A lysine on a helix of PatD, from Tumidithrix elongata, stands beside a water-repelling patch of leucine, valine and methionine. This is the site facing our binder, a 121-residue nanobody. All structures and outcomes here are computed, and none has been checked by experiment.

Target sequence, possibly a single domain: MTYTQPEERSMGNNQYIFLKEKLEKLKEELGQVSDRDTNSVKHLGQLHSEIQSFFQSQILDIPISSASSELEEKILSYYVELNKQLKLLGVDFTMLQVARNPTTWQQRQQQAIARLSTLISYCEALLEVRF

Starting binder: QVQLVETGGGSVQAGDSLTLSCAASERISSFYALGWYRQVPGKEREPVAALILSDGSANYADSVEGRFTISRDNAKNTMYLRMSSLKPEDTAVYYCAAVSLDDPGTFFDYWGQGTQVTVSS

Predicted starting complex, target first:
């Protein structure tokens, strides 16, 4: 039986908070972009790439030090879902960059916004896993 | 390890057609999305076309609309970019790319080595 040391949980919480804040900023900026603003869409794609790189290097690549295998499995299941949704978000931004129909563009924008909300909720769930 | 290999590049004249192929070492039906990108030296790689495999939706950059078609052949494990009415500004290295939901990494997980397309006026 093992349990997470306070310092390790605090460090993990900082990384989840940082990820959540970057996702919230991306969501806010995406909501303000129109289909005619190709430079802004490219900028959002760059922000997503930075978020993906942060998640990989500062969360996924860091070993989980947890009190129990049940807690570790729960944290890993959130990591798997975060990774999948971040990849799908990248596809969303690719489709936004090439979409020409305003209705299709708006549908892709709405899908990406919803995905960002899901990603943020996973960060919140990880913050609640404190033992 | 997934490998993507582009073929079909070459030198053509403006107005010509050319079809690029991208052969995958794994079944392309296992990917979520496929794409074609291009890069002019000294510039960023830019998306040209993207295809979501689950619903077949395809989208194209404005500069190639009506001229390029992305497609796939699951039996041959190959993706294509059919390019018609080529212009000198289409000159670039073309890369195919793919996204797998199973692997950790960036948003496009796999890239080909690229194939040169040169369009002379």
């Amino acid at each position: 039986m093992t349990y997470t040391q306070p310092e390790e949980r605090s460090m993990g919480n900082n990384q989840y908070i940082f990820l959540k804040e970057k996702l919230e900023k991306l969501k806010e900026e995406l909501g303000q972009v129109s289909d005619r603003d190709t430079n802004s869409v490219k900028h959002l794609g760059q922000l997503h790439s930075e978020i993906q790189s942060f998640f990989q290097s500062q969360i996924l690549d860091i070993p989980i030090s947890s009190a129990s295998s049940e807690l570790e499995e729960k944290i890993l299941s959130y990591y798997v879902e975060l990774n999948k949704q971040l990849k799908l978000l990248g596809v969303d931004f690719t489709m936004l960059q090439v979409a020409r129909n305003p209705t299709t563009w708006q549908q892709r924008q709405q899908q990406a916004i919803a995905r960002l909300s899901t990603l943020i909720s996973y960060c919140e769930a990880l913050l609640e896993v404190r033992f | 390890q997934v490998q993507l290999v582009e073929t079909g590049g070459g030198s053509v004249q403006a107005g010509d057609s050319l079809t690029l192929s991208c052969a995958a070492s794994e079944r392309i039906s296992s990917f979520y999305a496929l794409g074609w990108y291009r890069q002019v030296p000294g510039k960023e790689r830019e998306p040209v076309a993207a295809l979501i495999l689950s619903d077949g939706s395809a989208n194209y950059a404005d500069s190639v609309e009506g001229r390029f078609t992305i497609s796939r052949d699951n039996a041959k494990n190959t993706m294509y970019l059919r390019m018609s009415s080529l212009k000198p500004e289409d000159t670039a290295v073309y890369y195919c790319a793919a996204v797998s939901l199973d692997d950790p990494g960036t948003f496009f997980d796999y890239w080909g080595q690229g194939t040169q397309v040169t369009v002379s006026s």

Numbering is sequential along each chain, with no antibody scheme. The lysine is target K87, and the patch is L88, V91 and M95. Mutations are always in the binder, whose loops are called CDRs. Each mutant is built from and compared with the reference, the best design so far.

Should I prioritize N59F when choosing binders to make? In CDR2, N59 rests against target M95, V98 and A99.

Prediction: No particular reason; binding is about unchanged. The ring keeps M95 and reaches R108 but leaves V98 and A99, perhaps an even trade.

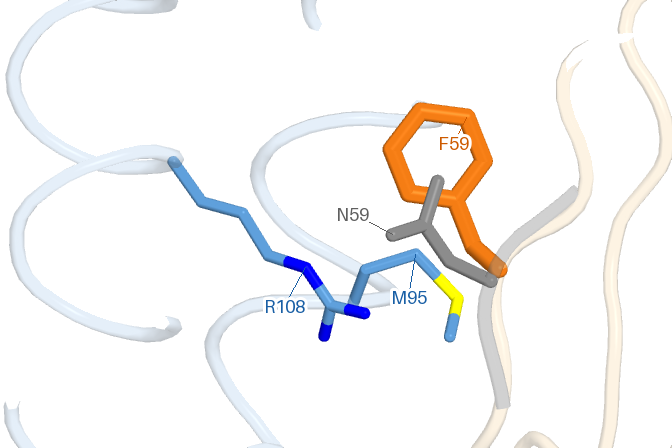
N59F beside target M95 and R108, with the old side chain gray, the new one orange and target residues blue. Only one of the repeated predictions is pictured each time, with dashes for its possible hydrogen bonds; some don't hold up in repeat predictions, and the text doesn't count them.

Is this binder improved by A33W with P104H? A33 in CDR1 touches target V91, and P104 in CDR3 touches target L60.

Prediction: It appears not; binding worsens. The mutant cannot be placed reliably on the target. Tryptophan may overfill alanine's space, but either mutation could be responsible.

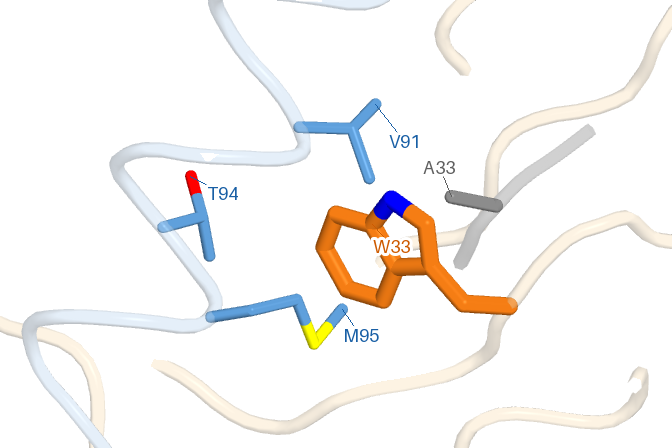
A33W with target V91, T94 and M95.

What's the likely effect of D102E with T106L? Both CDR3 residues graze target K87, and T106 also brushes Q52.

Prediction: Likely no real change. E102 finds no lasting partner and L106 only skims K87, suggesting that these side chains contribute little.

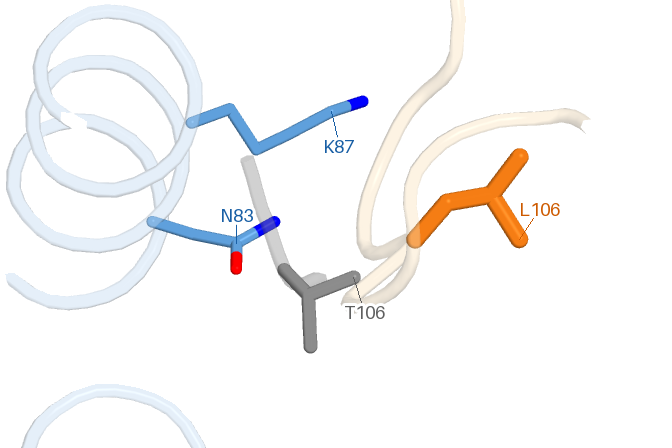
T106L with target N83 and K87.

Could G105E cost the binder some of its grip? The backbone of G105, in CDR3, hydrogen-bonds to target Q52 and Q56.

Prediction: No, the grip stays much as before. The binder shifts, E105 holds nothing consistently, and binder F107 leaves target G90 while D109 loses its salt bridge to K87. A new bond from the binder's T106 backbone to K87 may compensate.

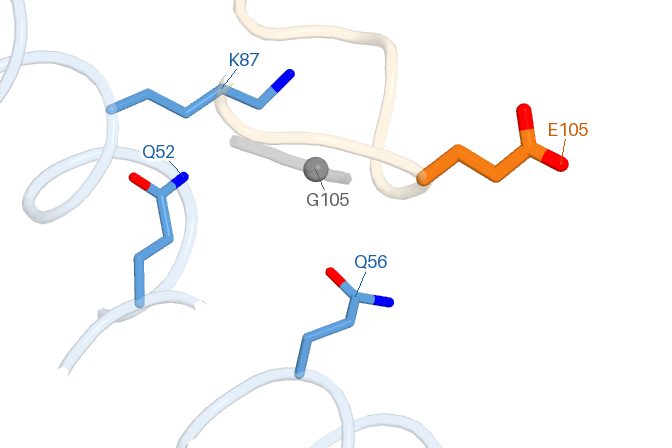
G105E with target Q52, Q56 and K87.

Should I prioritize S100N with T106S? In CDR3, the S100 backbone hydrogen-bonds to target K87, while T106 lightly meets Q52 and K87.

Prediction: No particular reason; binding is about the same. Both new residues merely brush K87, so the bond from position 100 seems dispensable in this setting.

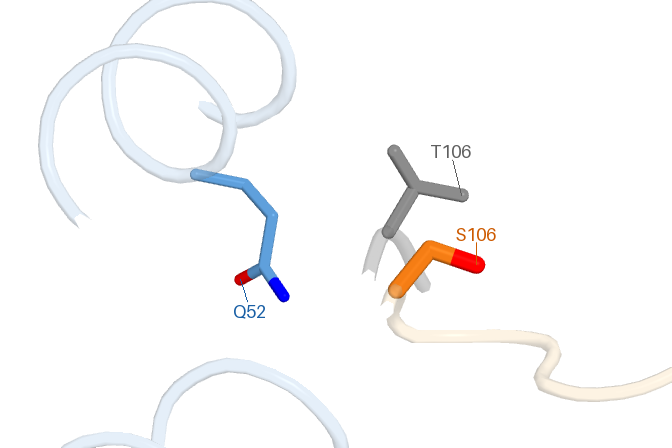
T106S with target Q52.

Is this binder improved by N59M with F108L? N59 lies against target M95, V98 and A99, and F108 in CDR3 against T94.

Prediction: It appears so, by a large margin, and this mutant becomes the reference. M59 meets target M95 and R108, while L108 has no stable contact. In the binder's framework, A61 settles on V98, and D62 touches A99 and bonds to V98 backbone to backbone, though G105 loses its bond to Q52. Flexible, nonpolar methionine may fit against M95 in a way that lets the framework close in, but the two mutations are not tested separately.

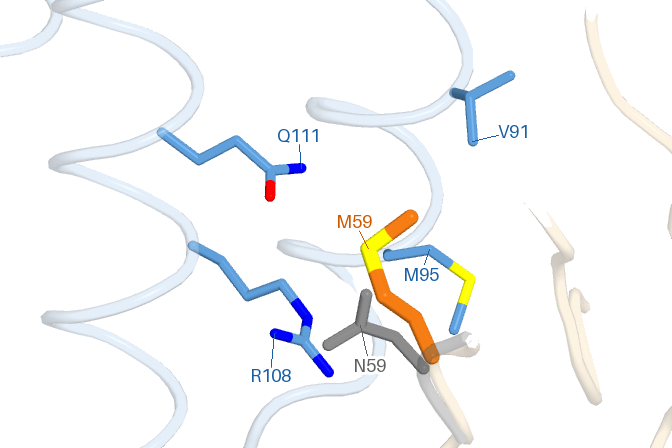
N59M with target V91, M95, R108 and Q111.

What's the likely effect of A58N with D109W? A58 in CDR2 has no regular partner, and D109 in CDR3 forms a salt bridge with target K87.

Prediction: Likely a large loss in binding, with no dependable placement on the target. Replacing a negative charge with a bulky ring beside the lysine is a plausible cause, though A58N may contribute.

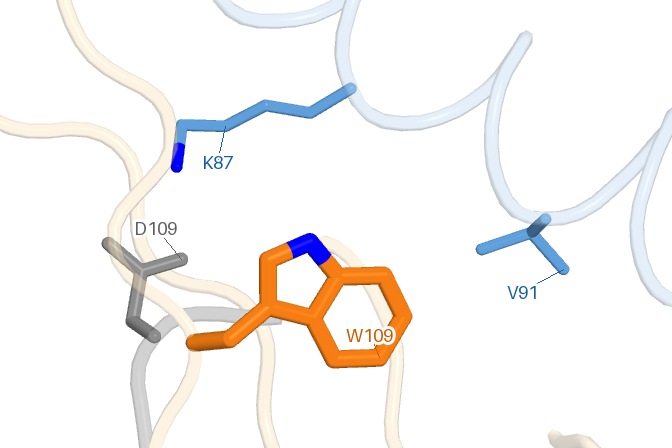
D109W, laid onto the earlier design's pose, with target K87 and V91.

Could A33V with S100I cost the binder some grip? A33 now just reaches target L88 and V91, and the S100 backbone bonds to K87.

Prediction: Yes, the grip loosens greatly. V33 presses on V91, but I100 disengages. Binder A50 leaves M95, P104 leaves Q56 and D103 loses its K87 bond, despite new contacts with target N83 and K84. Either branched side chain might be pushing the loops out of position.

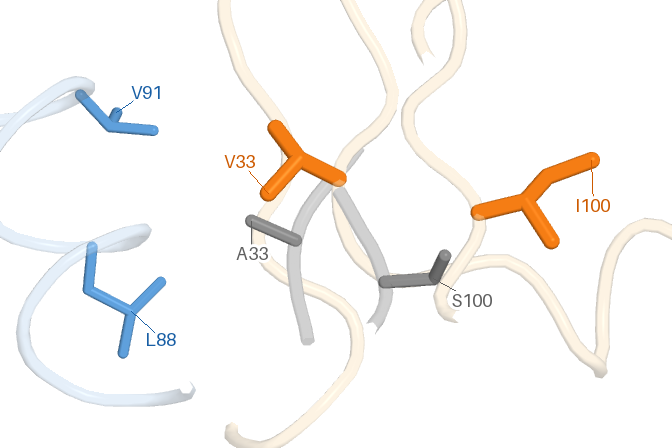
A33V and S100I with target L88 and V91.

Should I prioritize V99D? In CDR3, V99 leans against target K87.

Prediction: No, deprioritize it; binding falls. D99 forms a salt bridge with K87 and binder I52 gains V91, but binder F107 loses K87. Lysine has a hydrocarbon stem below its charged tip. Valine probably suits that stem, whereas aspartate must shed water at a cost the salt bridge may not repay.

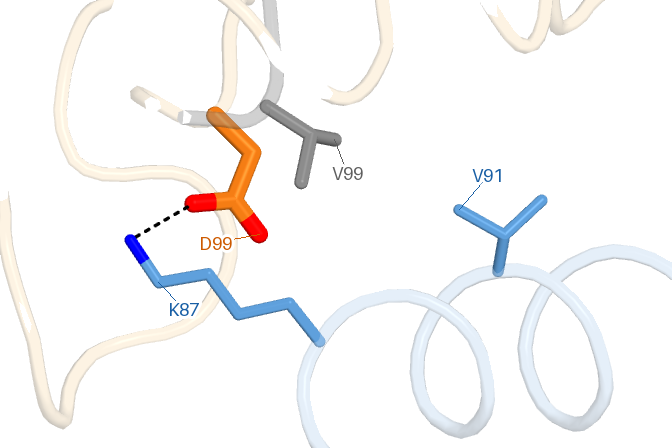
V99D with target K87 and V91.

Is this binder improved by M59N with V99L? M59 touches target M95 and R108, and V99 touches K87.

Prediction: It appears not; binding worsens sharply. L99 keeps K87, but N59 keeps only M95. The binder moves, its D62 releasing target V98 and A99 and its Y32 leaving K84, while CDR3 gains bonds to N83 and Q52. Losing methionine may unseat the framework, or leucine may be too long.

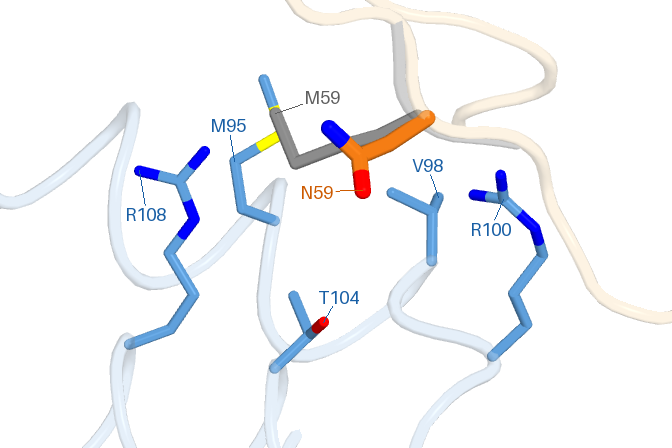
M59N with target M95, V98, R100, T104 and R108.

What's the likely effect of G105N? In this reference, G105 makes only glancing contact with target Q56.

Prediction: Likely a gain in binding, and the mutation is carried forward. N105 itself just grazes Q52, but the binder's T106 backbone now bonds to that glutamine, while P104 leaves L60. The benefit may come indirectly through loop shape, which the longer, charged glutamate did not improve in the starting binder.

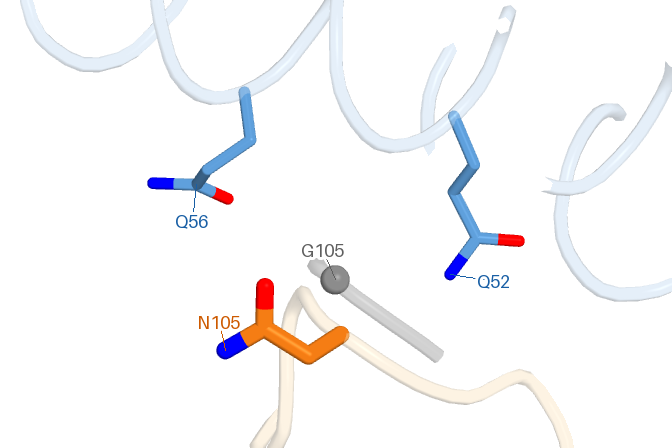
G105N with target Q52 and Q56.

Could L101H with L108F cost the binder some grip? In CDR3, L101 rests on target N83 and K84, and L108 has no consistent partner.

Prediction: No, the grip tightens, making this the reference. The H101 backbone bonds to N83, and the restored F108 covers V91. Binder N105 now nestles against Q56 and hydrogen-bonds to it, and P104 regains L60, though F107 leaves T94. Histidine may suit polar neighbours and phenylalanine the nonpolar valine, but their shares are unknown.

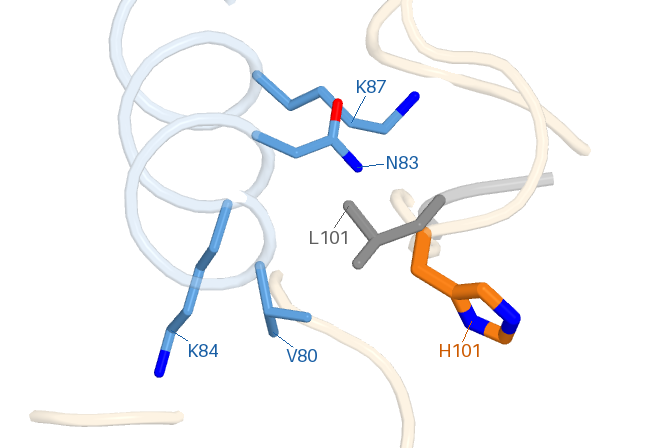
L101H with target V80, N83, K84 and K87.

Should I prioritize M59W with V99M? M59 sits against target M95 and R108, and V99 against K87.

Prediction: No, deprioritize it; binding falls steeply. Both positions keep their partners, M99 adds L88, and binder F107 gains H48 and a K87 bond. However, binder Y32 leaves L88, A50 leaves M95, and the Y60 backbone loses its bond to R108. Extra bulk at either position may prop the surfaces apart.

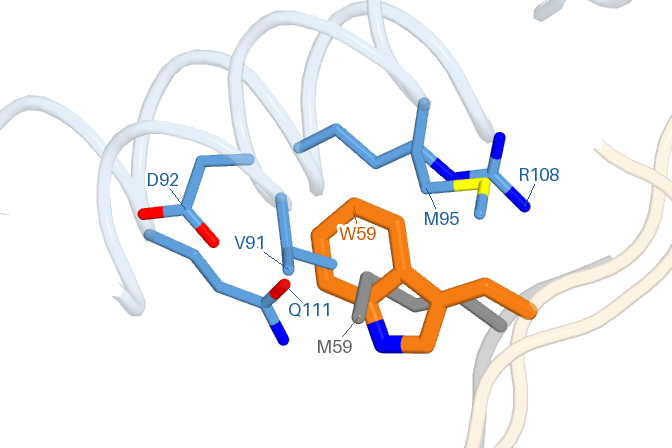
M59W with target V91, D92, M95, R108 and Q111.

Is this binder improved by S100T with D103G? Both CDR3 residues hydrogen-bond to target K87 through their backbones.

Prediction: It appears not; binding worsens. T100 keeps its bond, but G103 scarcely reaches K87, and binder P104 loses Q52, Q56 and L60. Glycine may slacken the loop, although threonine's effect cannot be separated.

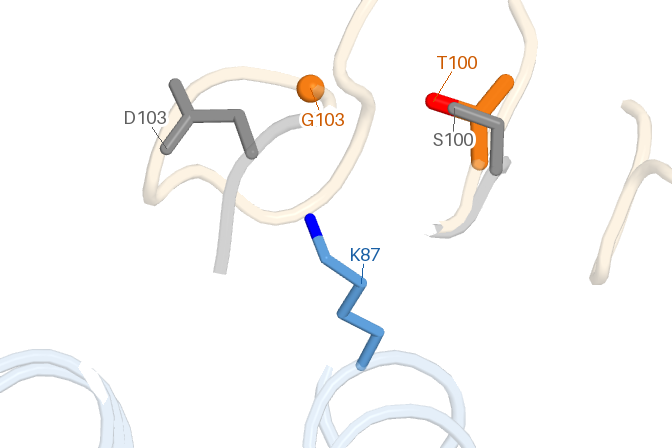
S100T and D103G with target K87.

What's the likely effect of S54Y with P104R? S54 in CDR2 skims target K84. P104 lies on Q56 and L60, with its backbone bonded to Q52.

Prediction: Likely no real change. Y54 contacts K84 and L88 and hydrogen-bonds to R115. R104 keeps L60, bonds to the Q56 backbone and forms a salt bridge with target D61. The Q52 bond disappears and neighbouring CDR3 contacts rearrange, which may offset these additions.

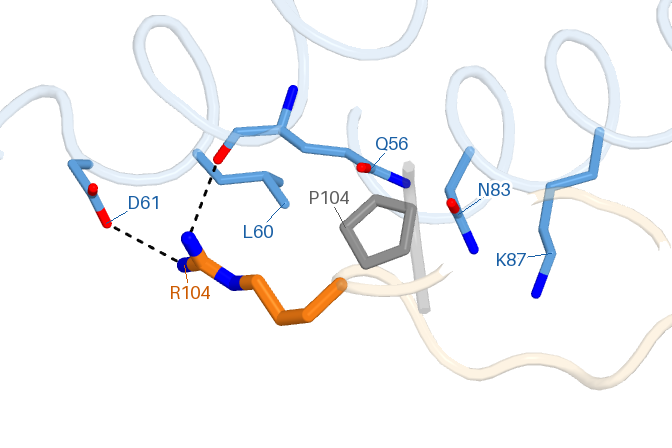
P104R with target Q56, L60, D61, N83 and K87.

Could M59N with N105P cost the binder some grip? M59 contacts target M95 and R108, and N105 lies against Q56, hydrogen-bonded to it.

Prediction: Yes, the grip loosens greatly. N59 keeps both partners and even bonds to R108, but P105 only brushes Q52. Binder P104 loses Q52 and L60, and T106 loses its K87 bond, while F107 gains H48. Proline cannot donate hydrogen bonds and may distort the loop; removing methionine could also matter.

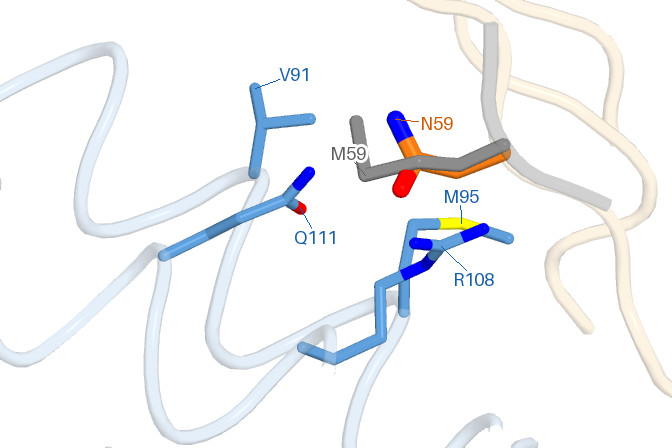
M59N with target V91, M95, R108 and Q111.

The best design overall is the reference produced by L101H with L108F. It differs from the start by N59M, L101H and G105N, and is predicted to bind far better, with a confidently modelled interface.

Final binder: QVQLVETGGGSVQAGDSLTLSCAASERISSFYALGWYRQVPGKEREPVAALILSDGSAMYADSVEGRFTISRDNAKNTMYLRMSSLKPEDTAVYYCAAVSHDDPNTFFDYWGQGTQVTVSS

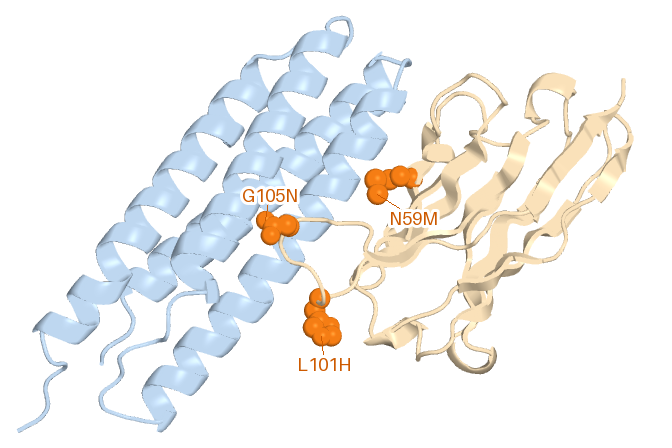
The whole final complex, target pale blue and binder pale orange, with side chains that differ from the start as orange spheres.

What does this target want? Around its K87, the predictions favor compact, nonpolar V99, negatively charged D109, and a CDR3 shape that offers backbone hydrogen bonds from S100, D103 and T106. Nearby, they favor polar H101 by target N83 and the small amide of N105 by Q52 and Q56.

On the nonpolar patch, they favor aromatic Y32 against target L88, aromatic F108 against V91, and flexible M59 between M95 and R108, with framework A61 and D62 close to V98. The case for M59, H101 and F108 rests on paired mutations.

The predictions argue against aspartate at binder position 99. More tentatively, because the evidence is again paired, they disfavor enlarging A33 or V99, asparagine or tryptophan in place of M59, branching at 100, glycine at 103, proline at 105 and tryptophan at 109. Added salt bridges and hydrogen bonds do not reliably improve modelled binding, so judge each by what happens to the contacts around it.